# Nanobody replacements against a bacterial recombinase domain-containing protein

Target, possibly one domain of the full protein: MKLPYGYVLAGEEIIVHEGKADVVRSIFEYYLVGASLGKIVDMLFAKSIPSPTGNPKWTRAAVDKLLTNKKYIPIVGMKVYLDTQFEKGHRCNVDYDKAGHPRKSTRYQSSSIEME

Starting nanobody: QVQLVESGGGLVQPGGSLRLSCAASGSGIKILLVGWYRQAPGEQRESVASMDYRGRTYYADSVKGRFTISRDNAKNTVALQMNSLKPEDTAVYYCHAFVVRRRQIDEYWGQGTQVTVSS

Here is the predicted structure of the unmutated complex.
Amino acid sequence: MKLPYGYVLAGEEIIVHEGKADVVRSIFEYYLVGASLGKIVDMLFAKSIPSPTGNPKWTRAAVDKLLTNKKYIPIVGMKVYLDTQFEKGHRCNVDYDKAGHPRKSTRYQSSSIEME
Amino acid sequence: QVQLVESGGGLVQPGGSLRLSCAASGSGIKILLVGWYRQAPGEQRESVASMDYRGRTYYADSVKGRFTISRDNAKNTVALQMNSLKPEDTAVYYCHAFVVRRRQIDEYWGQGTQVTVSS
């Protein structure tokens, strides 16, 4: 069985690994302050935080998948999750419903605020 | 298997109150997040209120100050106190939870309870 990053088995019980949960919270926070997916990857690498598969560097796809995974609502909270889906829609011209599902997409150039 | 069972819906006049309850059943369950969604006819389902495993709460802006979520860990139930109800609160209300059971994290929904606010 493969658990989402931030959740671990402790015997027969799944628990939140708080150290990894803090990484998850940081990824959402970086995104909400305007960081691109690539910038987030670079920031995780600079902090020596390996990917869920153990690679030294996350992929943009892995960060994007994490940001859309509803199983992170218990870790980041409903407000952060919903704000993130709204921001993703704004950047990609995609409307997300109030439960966080994409409804349509239109591609054009990103205008997110870069973090230094 | 996990079941979420709602109760407490009904017809109420504007300005009135209702208390929804949701009971989670099943052996060996741990609730990571529990809360309420609602859906009015022709509209998308929306998150109304939730409480996570750390006790943090969320409320939609449209209900802040009027609705209160609470949890009774001994009875494994969650309640939504709805005060100062408005016609726009009319919807089917669904209990929703992220639950750990048998080494899996899964999302569960109740069947819904109708709340109608009308004179």

The target site combined helical residues, including Glu18, Arg25 and much of Lys70 to Leu82, with strand residues such as Tyr7, Leu9 and Glu13 to Val16. Numbering is sequential along each chain, with no antibody scheme.

All structures and binding outcomes here came from computation, not experiment. Each design was built on and compared with the baseline, the best design up to that point.

## Leucine 33 to aspartate, arginine 56 to glycine

This pair was predicted to destabilize the complex greatly. In CDR1, Leu33 had rested on target Ile73 and Pro74; in CDR2, Arg56 had hydrogen-bonded to the target Ile75 backbone. No reliable pose emerged. A charge against nonpolar residues was plausibly costly, but neither replacement was tested alone.

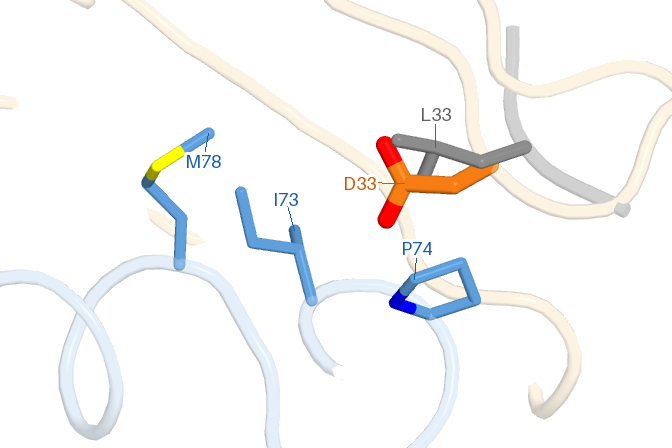
Leucine 33 to aspartate near target Ile73, Pro74 and Met78, with the old side chain gray, the new one orange and target residues blue. Dashes in these pictures mark polar contacts in a single prediction; only those that persist from model to model count as bonds in the text.

## Tyrosine 53 to asparagine

The design ranked far lower. Tyr53 in CDR2 had lain against target Val16 and Pro74 while hydrogen-bonding to Glu18 and Arg25. With asparagine, the binder could not be placed confidently, probably because a short amide could not supply both the ring's surface and the hydroxyl's reach.

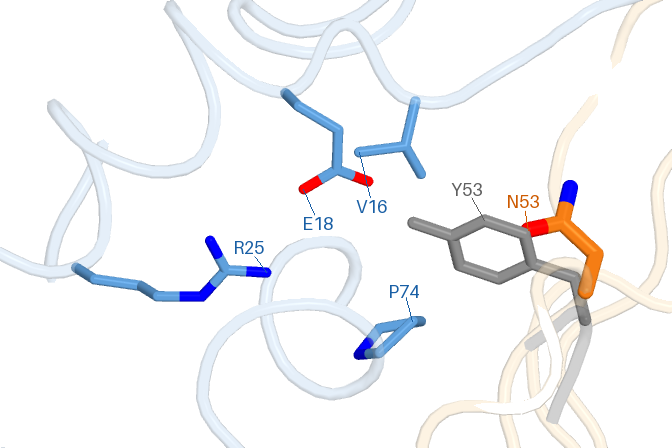
Tyrosine 53 to asparagine near target Val16, Glu18, Arg25 and Pro74.

## Aspartate 52 to asparagine

This CDR2 replacement was predicted to strengthen binding and became the baseline. Asp52 had only grazed target Pro74, whereas Asn52 packed against it and hydrogen-bonded to its backbone. The likely reason was that an amide can donate a hydrogen bond to proline's carbonyl, which a charged carboxylate cannot.

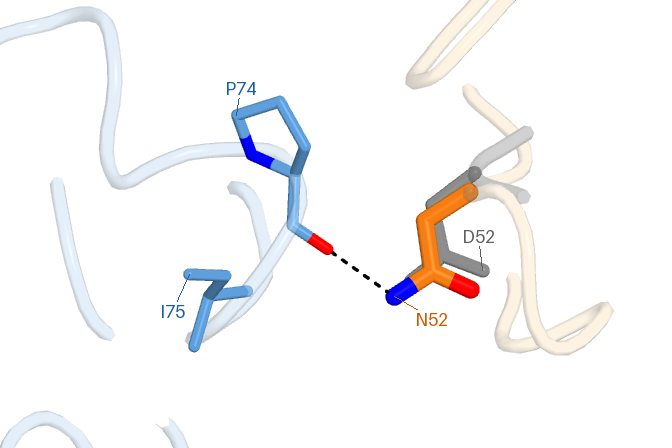
Aspartate 52 to asparagine near target Pro74 and Ile75.

## Arginine 103 to glycine

Predicted binding weakened, and the replacement was dropped. Arg103 in CDR3 had lain along target Leu9 and formed a salt bridge with Glu12. Glycine, lacking a side chain, merely brushed target Leu3 and Ile14, and may also have loosened the loop.

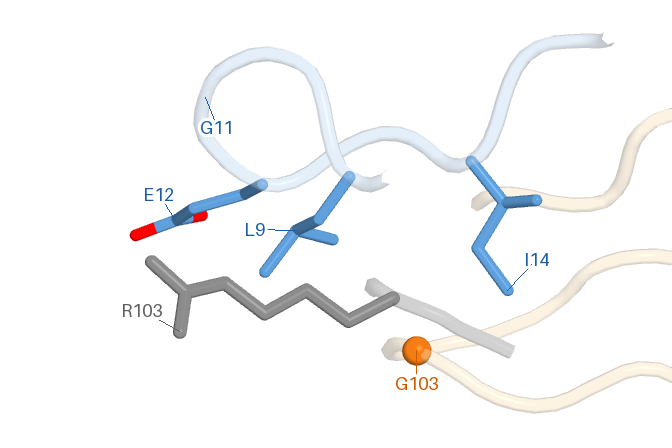
Arginine 103 to glycine near target Leu9, Glu12 and Ile14.

## Valine 34 to isoleucine, glutamine 104 to glutamate

Together these ranked far higher and entered the baseline. Position 34 in CDR1 had no lasting target contact before or after. In CDR3, Gln104 had skimmed target Met1 and Ile14, and Glu104 skimmed only Ile14. Binder Arg103 even lost its salt bridge to target Glu12. The contacts explained neither the gain nor which replacement caused it.

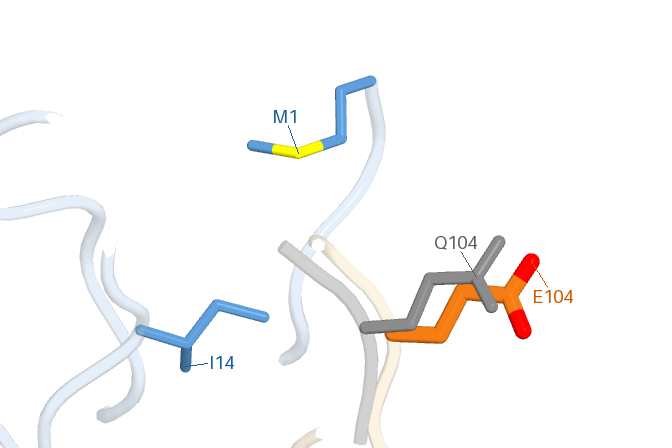
Glutamine 104 to glutamate near target Met1 and Ile14.

## Phenylalanine 98 to leucine, arginine 103 to glycine

The design was predicted to bind much more weakly and was discarded. Phe98 in CDR3 had covered target Lys70, Ile73 and Pro74; leucine reached only Pro74. Gly103 gave up arginine's packing on target Met1 and Leu9. The pose shifted, and binder Leu33, Tyr37 and Gln44 lost contacts. Either smaller residue could have been responsible.

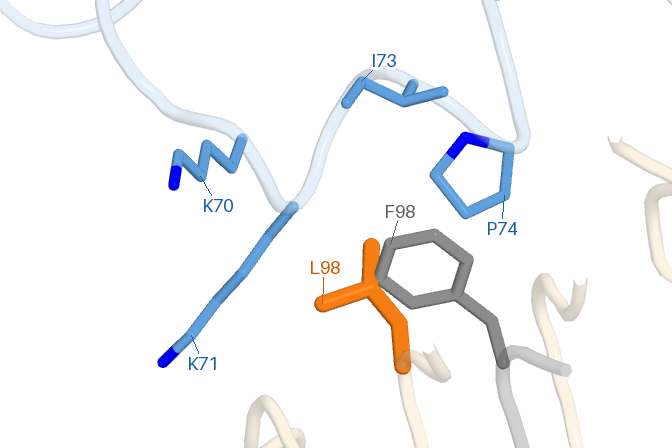
Phenylalanine 98 to leucine near target Lys70, Lys71, Ile73 and Pro74.

## Lysine 30 to arginine, arginine 103 to glycine

This combination ranked below the baseline. In CDR1, Arg30 kept lysine's hydrogen bond to the target Ile14 backbone but not its salt bridge with Glu13. Gly103 again lost the packing on target Met1 and Leu9, and framework contacts with target Asp97, Lys98 and Ala99 disappeared.

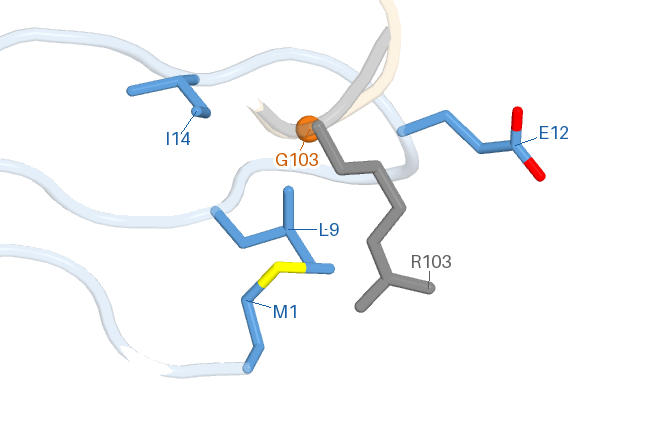
Arginine 103 to glycine near target Met1, Leu9, Glu12 and Ile14.

## Arginine 103 to glycine, with Ile34 and Glu104 present

Alone, this replacement was predicted to destabilize the complex severely. Packing on target Met1 and Leu9 vanished, as did that of binder Tyr53 on target Glu18. This baseline had no salt bridge at position 103 to lose, suggesting that arginine's long side chain mattered beyond its charge.

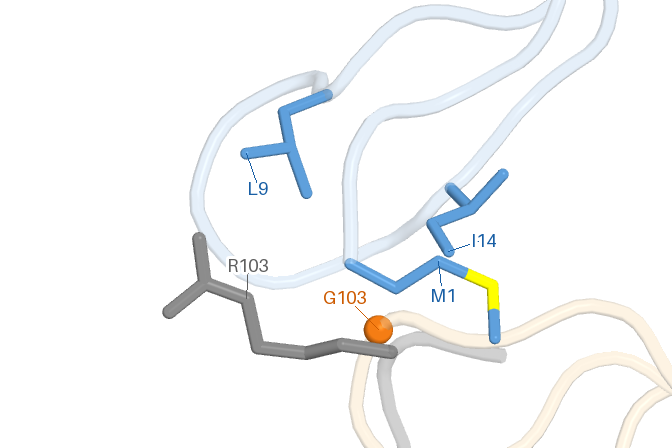
Arginine 103 to glycine near target Met1, Leu9 and Ile14.

## Lysine 30 to arginine

The ranking was essentially unchanged, so Lys30 stayed. Both residues formed a salt bridge with target Glu13 and a hydrogen bond to the Ile14 backbone. Either long, positive side chain apparently sufficed, which pointed to Gly103 as the liability in the earlier pairing.

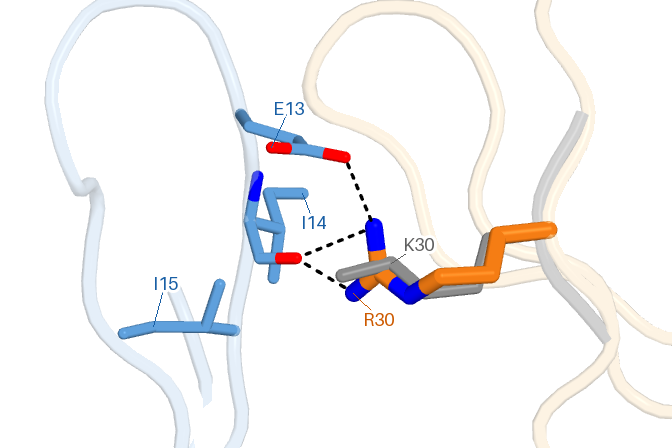
Lysine 30 to arginine near target Glu13, Ile14 and Ile15.

## Isoleucine 105 to leucine

Tighter binding was predicted, and this CDR3 replacement joined the baseline. Leucine kept the packing on target Tyr7 and Lys71 and the backbone hydrogen bond to Lys71, but left Ile14. Binder Tyr58 gained contact with target Leu82, while binder Leu32 lost target Tyr7. Different branching may have eased the fit, though the contacts showed no clear cause.

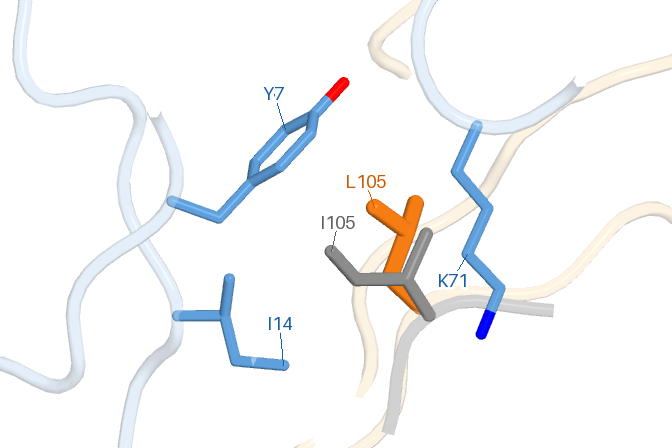
Isoleucine 105 to leucine near target Tyr7, Ile14 and Lys71.

## Tyrosine 58 to tryptophan

The design ranked far lower. Tryptophan in CDR2 met the same target residues as tyrosine: Met78, Lys79 and Leu82. However, binder Tyr37 came off target Met78 and binder Arg54 off target Arg25, although binder Leu32 regained target Tyr7. The bulkier ring may have disturbed the surrounding fit.

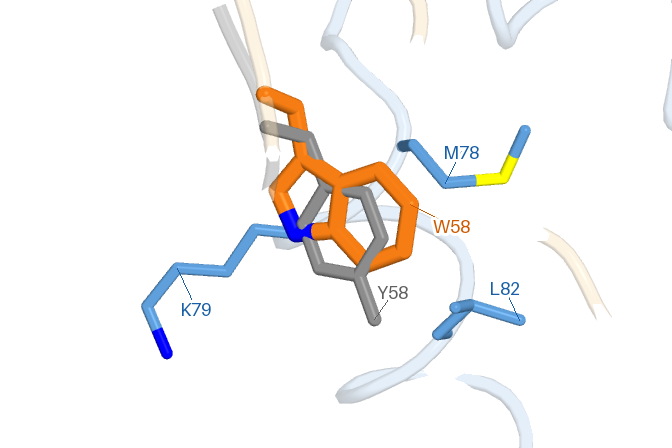
Tyrosine 58 to tryptophan near target Met78, Lys79 and Leu82.

## Serine 50 to tyrosine, arginine 103 to isoleucine

The pair was predicted to weaken binding and was not kept. In CDR2, Tyr50 packed against target Met78, which serine had hardly reached, but binder Tyr37 lost that contact. Ile103 only brushed target Leu9 and Glu12, where arginine had packed. A new backbone hydrogen bond between binder Arg102 and target Ile14 apparently did not compensate.

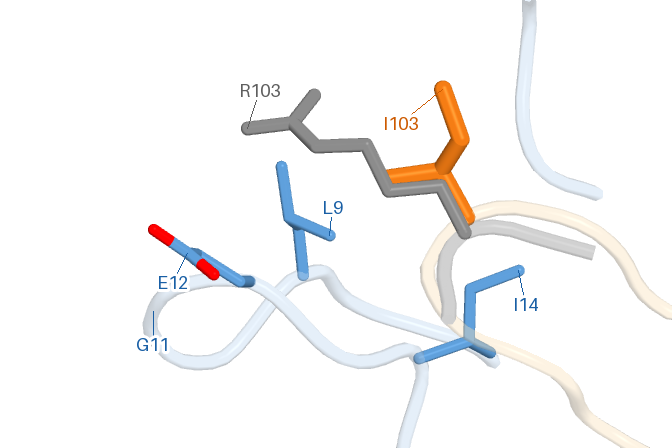
Arginine 103 to isoleucine near target Leu9, Glu12 and Ile14.

## Leucine 33 to methionine, phenylalanine 98 to glutamine

This design ranked lower. Met33 preserved leucine's contacts with target Ile73 and Pro74. Gln98 hydrogen-bonded to the target Lys70 backbone but packed only on Pro74, whereas phenylalanine had also covered Lys70, Lys71 and Ile73. The missing ring was the likelier cause, though it was not isolated.

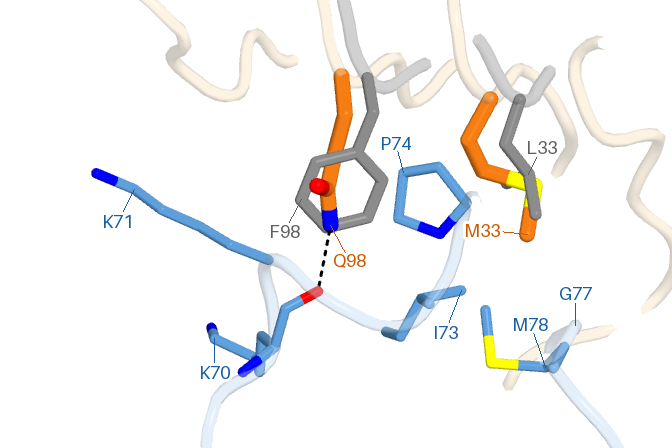
Leucine 33 to methionine and phenylalanine 98 to glutamine near target Lys70, Lys71, Ile73 and Pro74.

## Valine 100 to glutamate

Predicted binding became much weaker. Val100 in CDR3 had sat against target Ile14, while glutamate found no stable partner. The binder shifted, pulling its Leu33 off target Ile73 and its Tyr37 and Ser47 off target Met78. A carboxylate probably suited this nonpolar spot poorly, especially with target Glu12 and Glu13 close by in sequence.

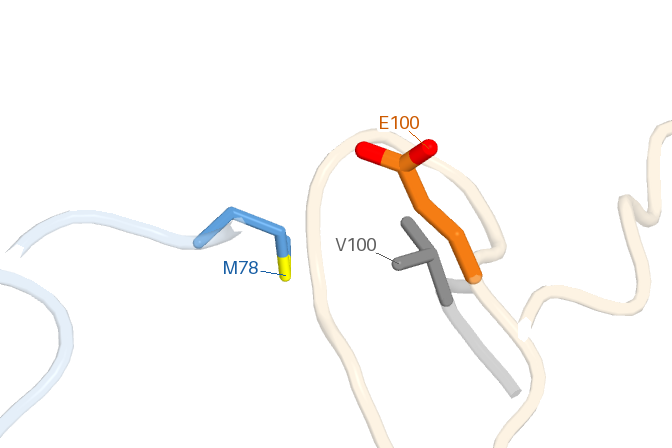
Valine 100 to glutamate, with the old binder laid onto the new pose and target Met78 drawn.

## Phenylalanine 98 to methionine, leucine 105 to isoleucine

These replacements were predicted to destabilize the complex. Met98 retained target Lys70, Lys71 and Pro74 but lost Ile73. Ile105 regained target Ile14, while binder Leu33, Tyr53 and Arg54 each lost a contact. Because isoleucine had already ranked below leucine at 105, methionine's share of the loss was uncertain.

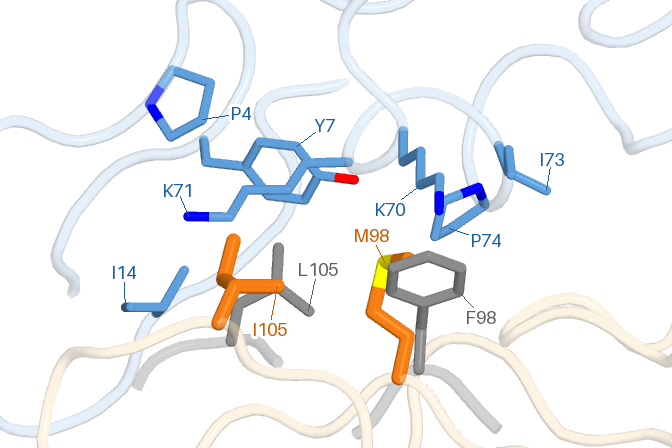
Phenylalanine 98 to methionine and leucine 105 to isoleucine near target Tyr7, Ile14, Lys71, Ile73 and Pro74.

## Tyrosine 53 to lysine

The design fell far below the baseline in rank. Lysine held none of tyrosine's contacts with target Val16, Glu18, Arg25 and Pro74, and neighboring binder Asn52 lost its hold on Pro74. As with asparagine, the result suggested that the ring and hydroxyl anchored this part of CDR2.

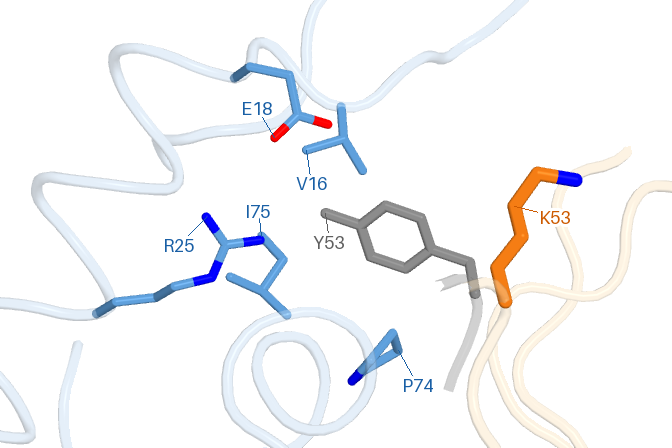
Tyrosine 53 to lysine near target Val16, Glu18, Arg25 and Pro74.

## Asparagine 52 to aspartate

This reversal was predicted to weaken binding, so Asn52 remained. Aspartate lost the hydrogen bond and packing at target Pro74, and binder Tyr53 and Arg54 each lost an interaction with target Glu18. Binder Arg56 gained a hydrogen bond to the target Val76 backbone but approached the like-charged Arg25. The result again supported a hydrogen-bond donor at 52.

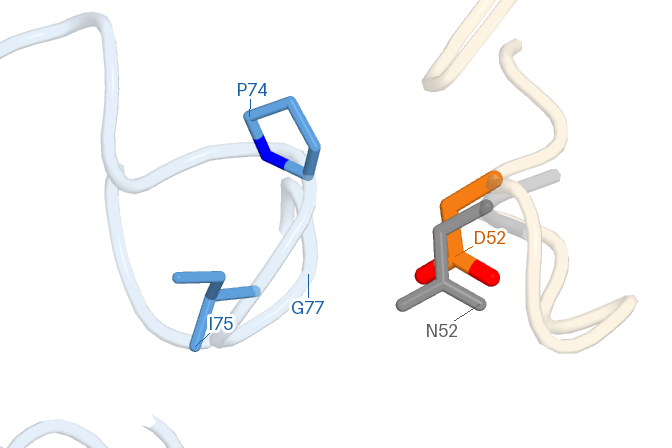
Asparagine 52 to aspartate near target Pro74, Ile75 and Gly77.

## The best design and what the target favored

The best design carried valine 34 to isoleucine, aspartate 52 to asparagine, glutamine 104 to glutamate and isoleucine 105 to leucine. It ranked far above the start, with a confidently predicted interface.

Final nanobody: QVQLVESGGGLVQPGGSLRLSCAASGSGIKILLIGWYRQAPGEQRESVASMNYRGRTYYADSVKGRFTISRDNAKNTVALQMNSLKPEDTAVYYCHAFVVRRRELDEYWGQGTQVTVSS

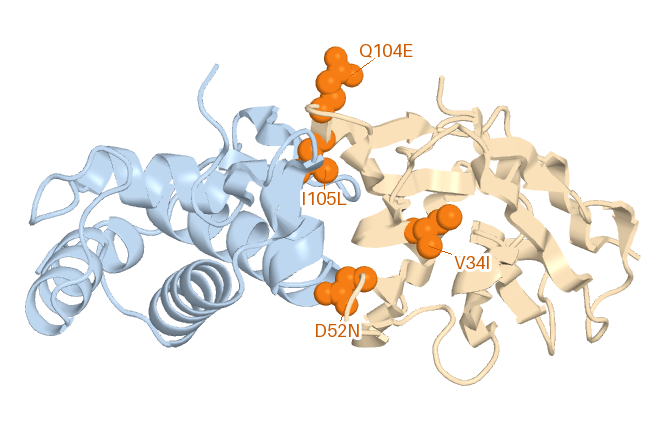
The final complex, with the target pale blue, the binder pale orange and side chains differing from the start as orange spheres.

The predictions favored a binder gathered around target Pro74, with nonpolar Leu33, a hydrogen-bond donor at Asn52 and aromatic rings at Tyr53 and, less certainly, Phe98. Elsewhere they favored tyrosine at 58 against target Met78, nonpolar Val100 against target Ile14, long Arg103 along target Leu9, leucine at 105 against target Tyr7 and Lys71, and lysine or arginine at 30 for target Glu13. Ile34 and Glu104 were supported only as a pair.

They disfavored acidic residues at binder positions 52 and 100, asparagine or lysine at 53, tryptophan at 58 and glycine at 103. Every design that replaced Leu33 or Phe98 also ranked lower, though always with a second replacement present.